A nanobody against a CcdB family protein from Nevskia

The target is a CcdB family protein from Nevskia, and the binder is a nanobody. Residues of both are numbered sequentially along the chains shown here.

Target sequence: MAQFRVYQNPRVAGRERIPFVLDVQSDVVELLPTRLVIPLVRDRLFPSRRIPRLNPGFSIKGHSVVLSPAEMGAVAASALVDPLADLSAQRTDIIAALDLLFTGI

Starting nanobody: QVKLEESGGGLVQAGRSLRLSCAASEHLLRLLGMGWFRQAPGKERESVAVIIIVVDHKSYADSVKGRFTISRDNAKKTLYLQMNSLKPEDTAVYYCAAKEIGSLDGLSWGQGTQVTVSS

Every structure, contact and change in binding described below comes from computer prediction, and none has been measured in a laboratory.

The first mutant carries one replacement, I101F, in CDR3 of the nanobody. I101 packs against L36, a residue on a strand of the target. The replacement is expected to hurt binding, so the starting design remains the current lead. F101 still reaches the target's L36 and adds M72, and the binder's L32 also picks up M72, while V54 of the binder loses it. The larger aromatic ring probably fits this spot less well than I does, even though it touches more.

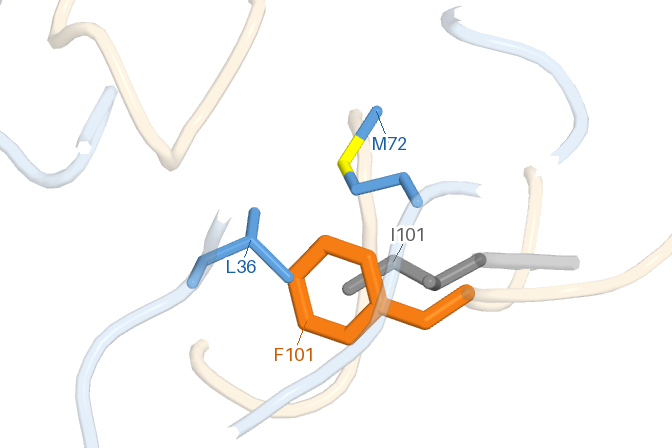
I101F in the nanobody, with the old side chain in gray, the new one in orange and the target's L36 and M72 in blue. Each close-up shows one of several predicted models, with close polar atoms joined by dashes; the text goes by what most predictions agree on, which may be fewer bonds.

The next mutant combines V54R and V55N in CDR2 with A97Y in CDR3. V54 pairs with the target's S26, backbone to backbone, and its side chain lies against the target's L36 and M72. Its neighbor V55 covers V24 and L98 of the target, and A97 makes only slight contact with the target's F102. Together the three replacements are expected to hurt badly, and none is kept. The model no longer places the mutant on the target with confidence, so its new contacts cannot be read. A likely factor is that charged R and polar N are poor partners for the hydrophobic target residues that V54 and V55 cover, though the share of each replacement is unknown.

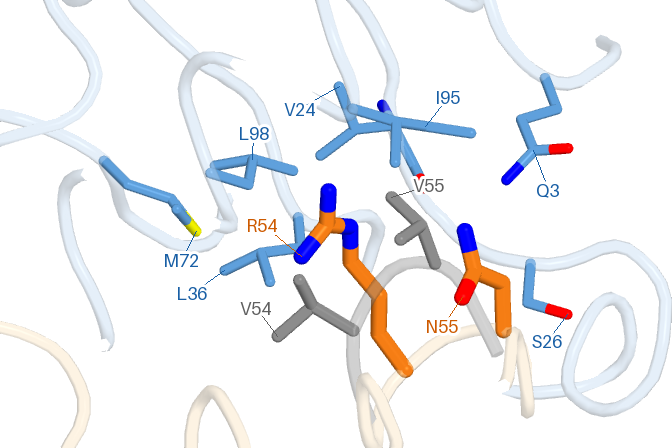
V54R and V55N, laid onto the earlier design's pose, near the target's Q3, V24, S26, L36, M72, I95 and L98.

G33A is tried alone. G33 lies in CDR1, where it only grazes the target's F102, a helix residue that many binder side chains share. This small change is expected to hurt, and G33 stays in the current lead. A33 does pack against F102, but L32 and I52 of the binder both let go of that same residue, and L32 turns to the target's M72 instead. The added methyl group seems to gain its contact at the expense of its neighbors.

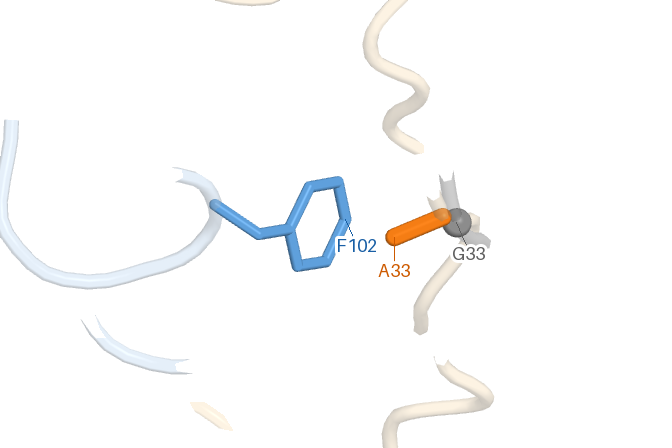
G33A in CDR1, beside the target's F102.

Another mutant joins G33D in CDR1 to I52T and D56E in CDR2. Before the change, G33 just grazes the target's F102, I52 packs against L98, D99 and F102 on the target's helix, and D56 rests on V28 in a target loop. The combination is predicted to be far worse than the current lead, which stands. No reliable placement comes out of the model, so what the new side chains touch is unknown. One plausible cause is polarity, since D33 and T52 would both face the hydrophobic side of F102, but the three replacements are not separated.

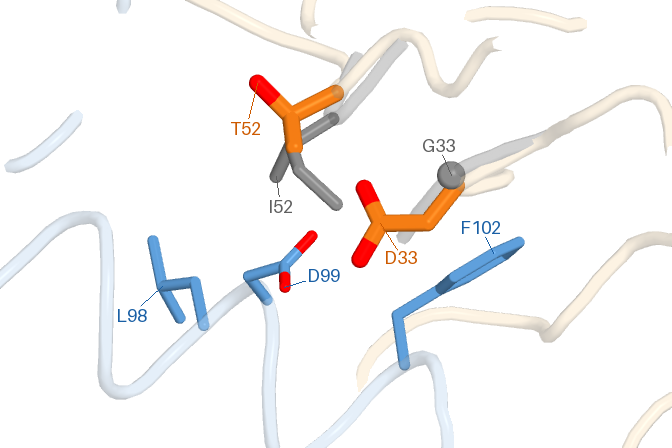
G33D and I52T, laid onto the earlier design's pose, near the target's L98, D99 and F102.

V54A, V55N and L107P come next, two in CDR2 and one in CDR3. V54 and V55 have the contacts already described, the first with the target's S26, L36 and M72, the second with V24 and L98. L107 packs against the target's F102. This mutant too is expected to hurt badly, and the current lead is unchanged. Its pose is too uncertain to show any new contacts. All three replacements give up hydrophobic bulk where the binder meets hydrophobic target residues, which may be the common thread.

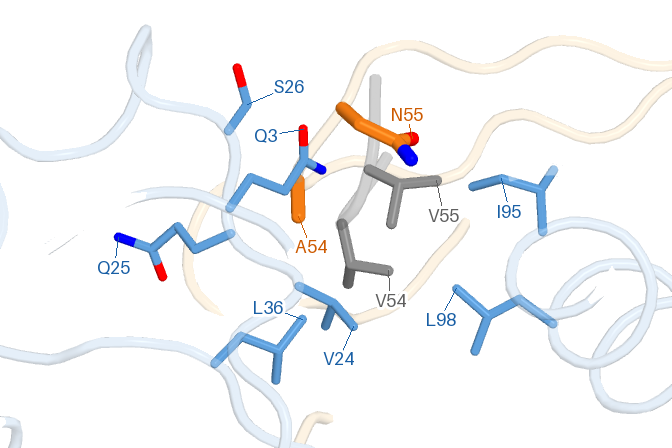
V54A and V55N, near the target's Q3, V24, Q25, S26, L36, I95 and L98.

The following mutant has V55L in CDR2 with A97D and K99R in CDR3. V55 covers the target's V24 and L98, A97 lightly touches F102, and K99 lies along L101 and F102 of the target's helix. The three together are expected to do great harm, and none is carried forward. Once more the model cannot settle on a position for the binder. L55 remains hydrophobic and R99 keeps its positive charge, so D97, a negative charge beside an aromatic ring, is the most obvious suspect, but nothing here isolates it.

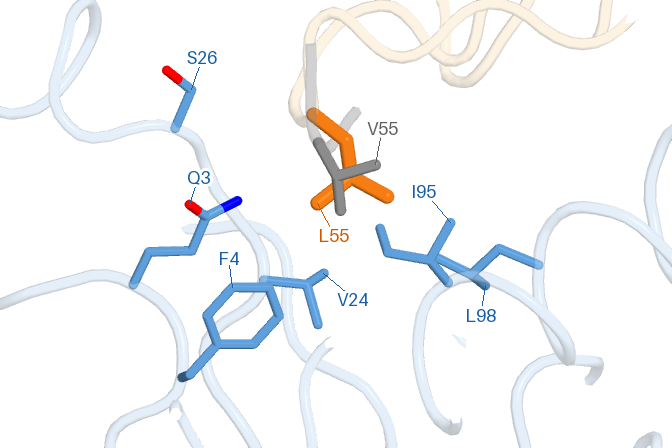
V55L in CDR2, near the target's Q3, F4, V24, S26, I95 and L98.

L107Y is a single replacement in CDR3, at the position where L packs against the target's F102. On its own it is expected to hurt badly, so L107 stays. The mutant has no trustworthy pose, and its contacts remain unknown. Y could in principle stack on F102, but it is much larger than L, and the likeliest explanation is that the space beside F102 does not admit it.

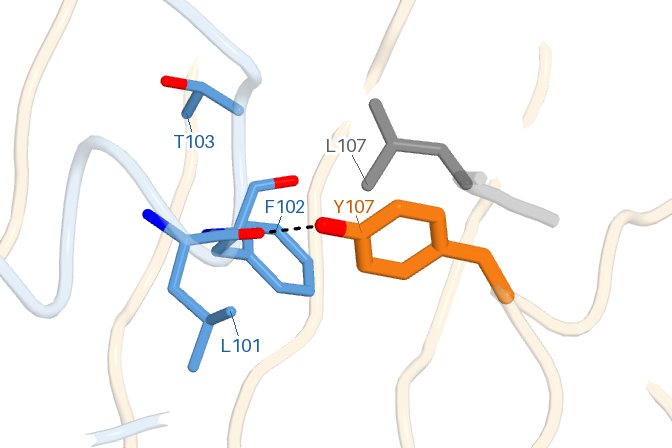
L107Y in CDR3, near the target's L101, F102 and T103.

One mutant combines D56Q in CDR2 with A98I and L107T in CDR3. D56 lies against the target's V28, A98 comes only lightly near F102, and L107 packs firmly on F102. The set is expected to hurt, though less than the mutants whose placement fails, and the current lead holds. Q56 leaves V28 for S26 of the target, I98 gains nothing over A98, and T107 keeps only a faint touch on F102. Elsewhere, L32 of the binder gains the target's L98, while V55 loses V24. The weakened hold on F102 probably matters, since T is smaller and more polar than L, but the three effects cannot be divided.

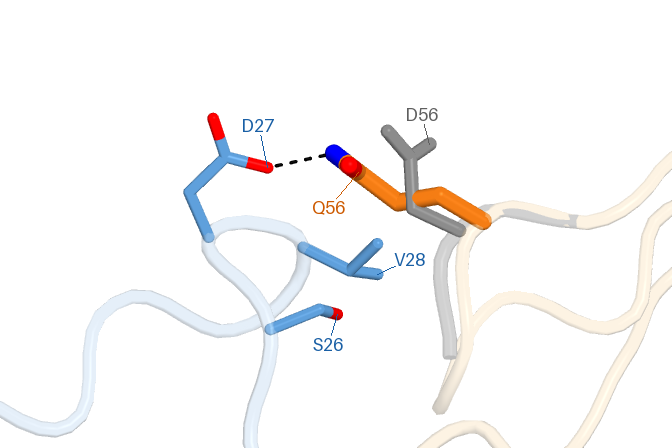
D56Q in CDR2, near the target's S26, D27 and V28.

H57F changes one CDR2 residue. H57 packs against I95, at the near end of the target's helix contacts. The replacement is expected to hurt, and H57 remains in the current lead. F57 still packs against I95, and the only recorded loss is that of the target's M72 by V54. An aromatic, hydrophobic F ought to suit I95, so the contacts do not really explain this result.

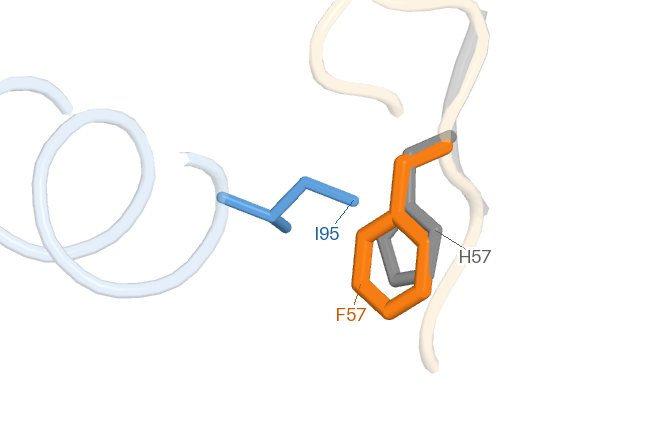
H57F in CDR2, against the target's I95.

D56R puts a long, positively charged side chain where D56 packs against the target's V28. Tested alone, it is expected to hurt, and the current lead keeps D56. R56 shifts to the target's S26, while V54 loses M72 and V55 loses V24. The greater length of R may disturb the neighboring CDR2 contacts, as the two valines both give something up.

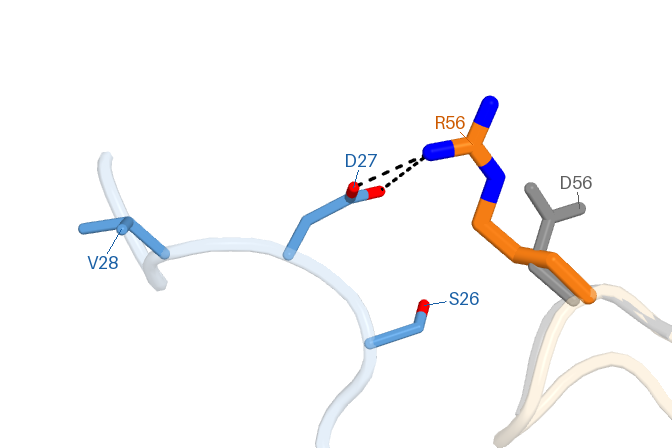
D56R in CDR2, near the target's S26, D27 and V28.

The next mutant unites I52L in CDR2 with D105E and L107N in CDR3. I52 packs against the target's L98, D99 and F102, D105 has no steady contact with the target, and L107 packs against F102. This combination is expected to help, and all three replacements pass into the current lead. L52 keeps every contact of I52, and E105 still touches nothing steadily. N107 packs on F102 and its side chain also forms a hydrogen bond to that residue's backbone. Against this, L32 and F37 of the binder release F102, L32 takes up M72, and V54 gives M72 up. The new hydrogen bond is the clearest candidate for the gain, though L52 may contribute.

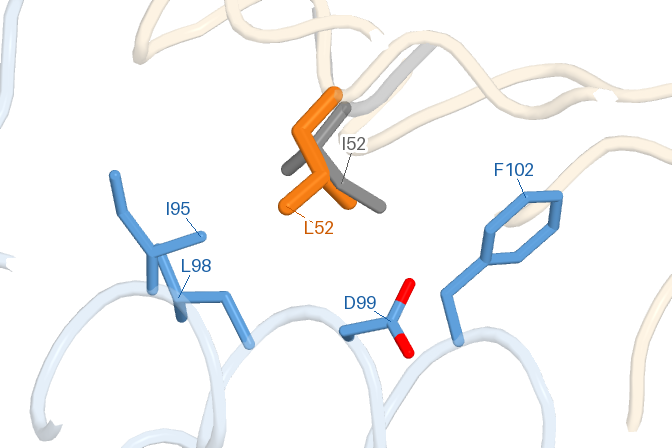
I52L in CDR2, near the target's I95, L98, D99 and F102.

G33Q, V54I and I101T are then placed together on this new lead. G33 still only brushes the target's F102. V54 now packs against Q25 and L36 of the target and keeps its backbone pairing with S26, and I101 packs against L36 and M72. The mutant is expected to fare far worse, and the current lead is unaltered. Its binding pose is not predicted reliably, so no new contacts can be described. T101 gives up hydrophobic surface opposite L36 and M72, which may be part of the trouble, but Q33 and I54 are changed too.

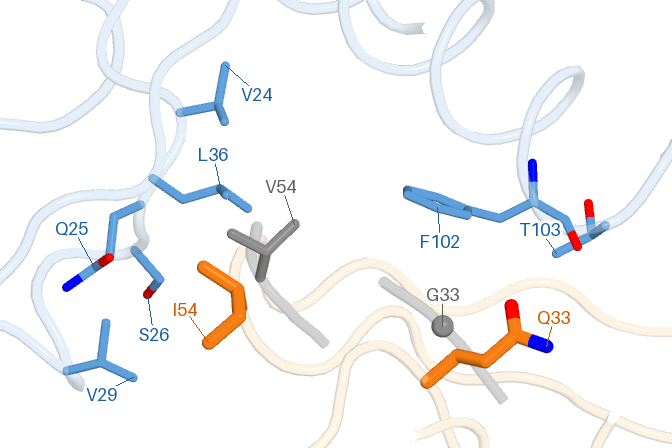
G33Q and V54I, near the target's V24, Q25, S26, V29, L36, F102 and T103.

S59R is a single replacement in CDR2. S59 makes only marginal contact with D99 on the target's helix. The replacement is expected to help, and R59 joins the current lead. R59 packs against D99 and forms a salt bridge with it. Opposite charges offer a simple reason, and because nothing else changes, the predicted gain belongs to this residue.

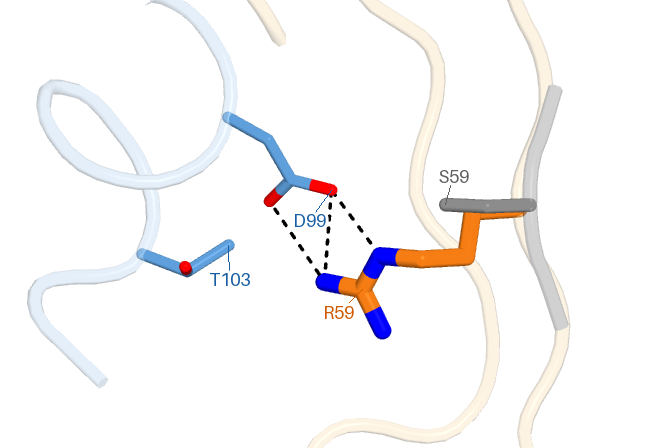
S59R in CDR2, near the target's D99 and T103.

Another mutant pairs L29F in CDR1 with two returns to earlier residues, R59S and N107L. L29 packs against the target's V29 and L32, R59 holds D99 by its salt bridge, and N107 is hydrogen-bonded to the backbone of F102 while packing on it. The trio is expected to hurt, and the current lead keeps L29, R59 and N107. F29 retains the target's L32 but not V29, S59 only skims D99, and L107 packs on F102 without the hydrogen bond. The binder's L32 regains F102. Losing two polar interactions is the likely main cost, with the effect of F29 left unresolved.

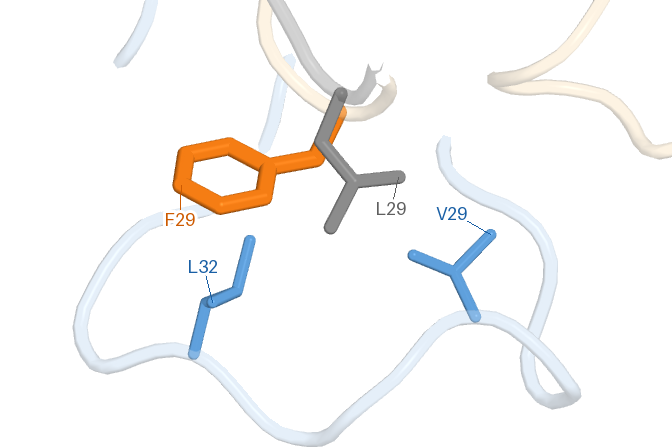
L29F in CDR1, near the target's V29 and L32.

G33S, L52I and D56E are combined next. G33 is barely in contact with the target's F102, L52 packs against L98, D99 and F102, and D56 packs against V28. The result is expected to be much worse, so none of the three is adopted. The model gives no dependable pose. I52 is the residue of the starting design and E56 preserves the charge of D56, so the size of the predicted loss is not explained by the known contacts.

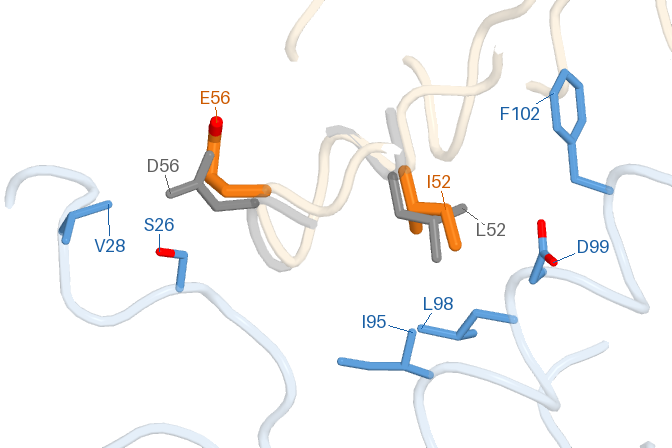
L52I and D56E in CDR2, near the target's S26, V28, I95, L98, D99 and F102.

A further mutant brings together G33A in CDR1, D56S in CDR2 and E100R in CDR3. G33 has its usual slight contact with the target's F102, D56 packs against V28, and E100 has no steady contact with the target. Together they are expected to help, and all three enter the current lead. A33 packs on F102, and F37 and A97 of the binder now do so as well. S56 only lightly meets S26 and V28, R100 still has no steady contact, and the backbone of V55 gains a hydrogen bond to the target's Q3. In exchange, L29 loses V29, L32 loses L101, and L52 loses D99. The fuller packing around F102 is a reasonable explanation. A33 alone was unfavorable in the starting design, but there it cost L32 its hold on F102, which this lead had already given up.

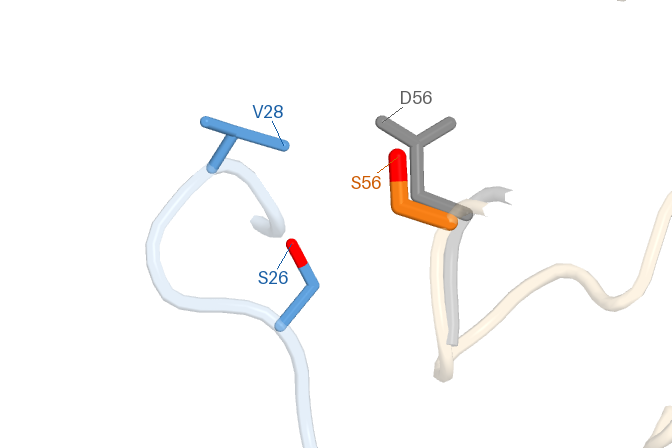
D56S in CDR2, near the target's S26 and V28.

This triple mutant is the best design overall, and it is predicted to be far better than the start. It carries G33A, I52L, D56S, S59R, E100R, D105E and L107N.

Best design: QVKLEESGGGLVQAGRSLRLSCAASEHLLRLLAMGWFRQAPGKERESVAVILIVVSHKRYADSVKGRFTISRDNAKKTLYLQMNSLKPEDTAVYYCAAKRIGSLEGNSWGQGTQVTVSS

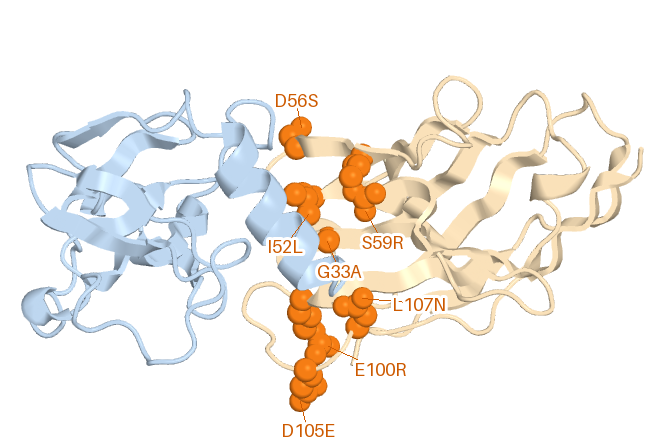
The whole complex, with the target in pale blue, the binder in pale orange and the side chains that differ from the start as orange spheres.

For this target, the predictions favor a binder built around F102. In the best design A33, F37, V50, A97, K99 and N107 all pack on it. Position 107 is the most demanding of these: N, which adds a hydrogen bond to the F102 backbone, appears only in favorable company, while Y alone is strongly disfavored and P and T occur in poor combinations. Position 33 needs a very small side chain, and even A depends on its surroundings; S, D and Q all appear in mutants that fare far worse, always with other changes.

The clearest single lesson is at position 59, where R answers the negative charge of the target's D99. Position 52 seems to want a hydrophobic side chain against L98, with L in the best design and T only in a poor combination. Positions 54 and 55 are best left as V, since their backbones bond to S26 and Q3 and their side chains cover L36 and V24; every mutant that changes either is predicted to be far worse, although none tests one alone.

I101 suits the hydrophobic pair L36 and M72 better than F does, and H57 is preferred to F beside I95 for reasons the contacts leave open. At position 56 a side chain longer than D is best avoided: R alone is unfavorable, Q and E occur only in losing combinations, and the short S belongs to a favorable one. The contributions of R100 and E105, which touch the target nowhere steadily, remain unknown.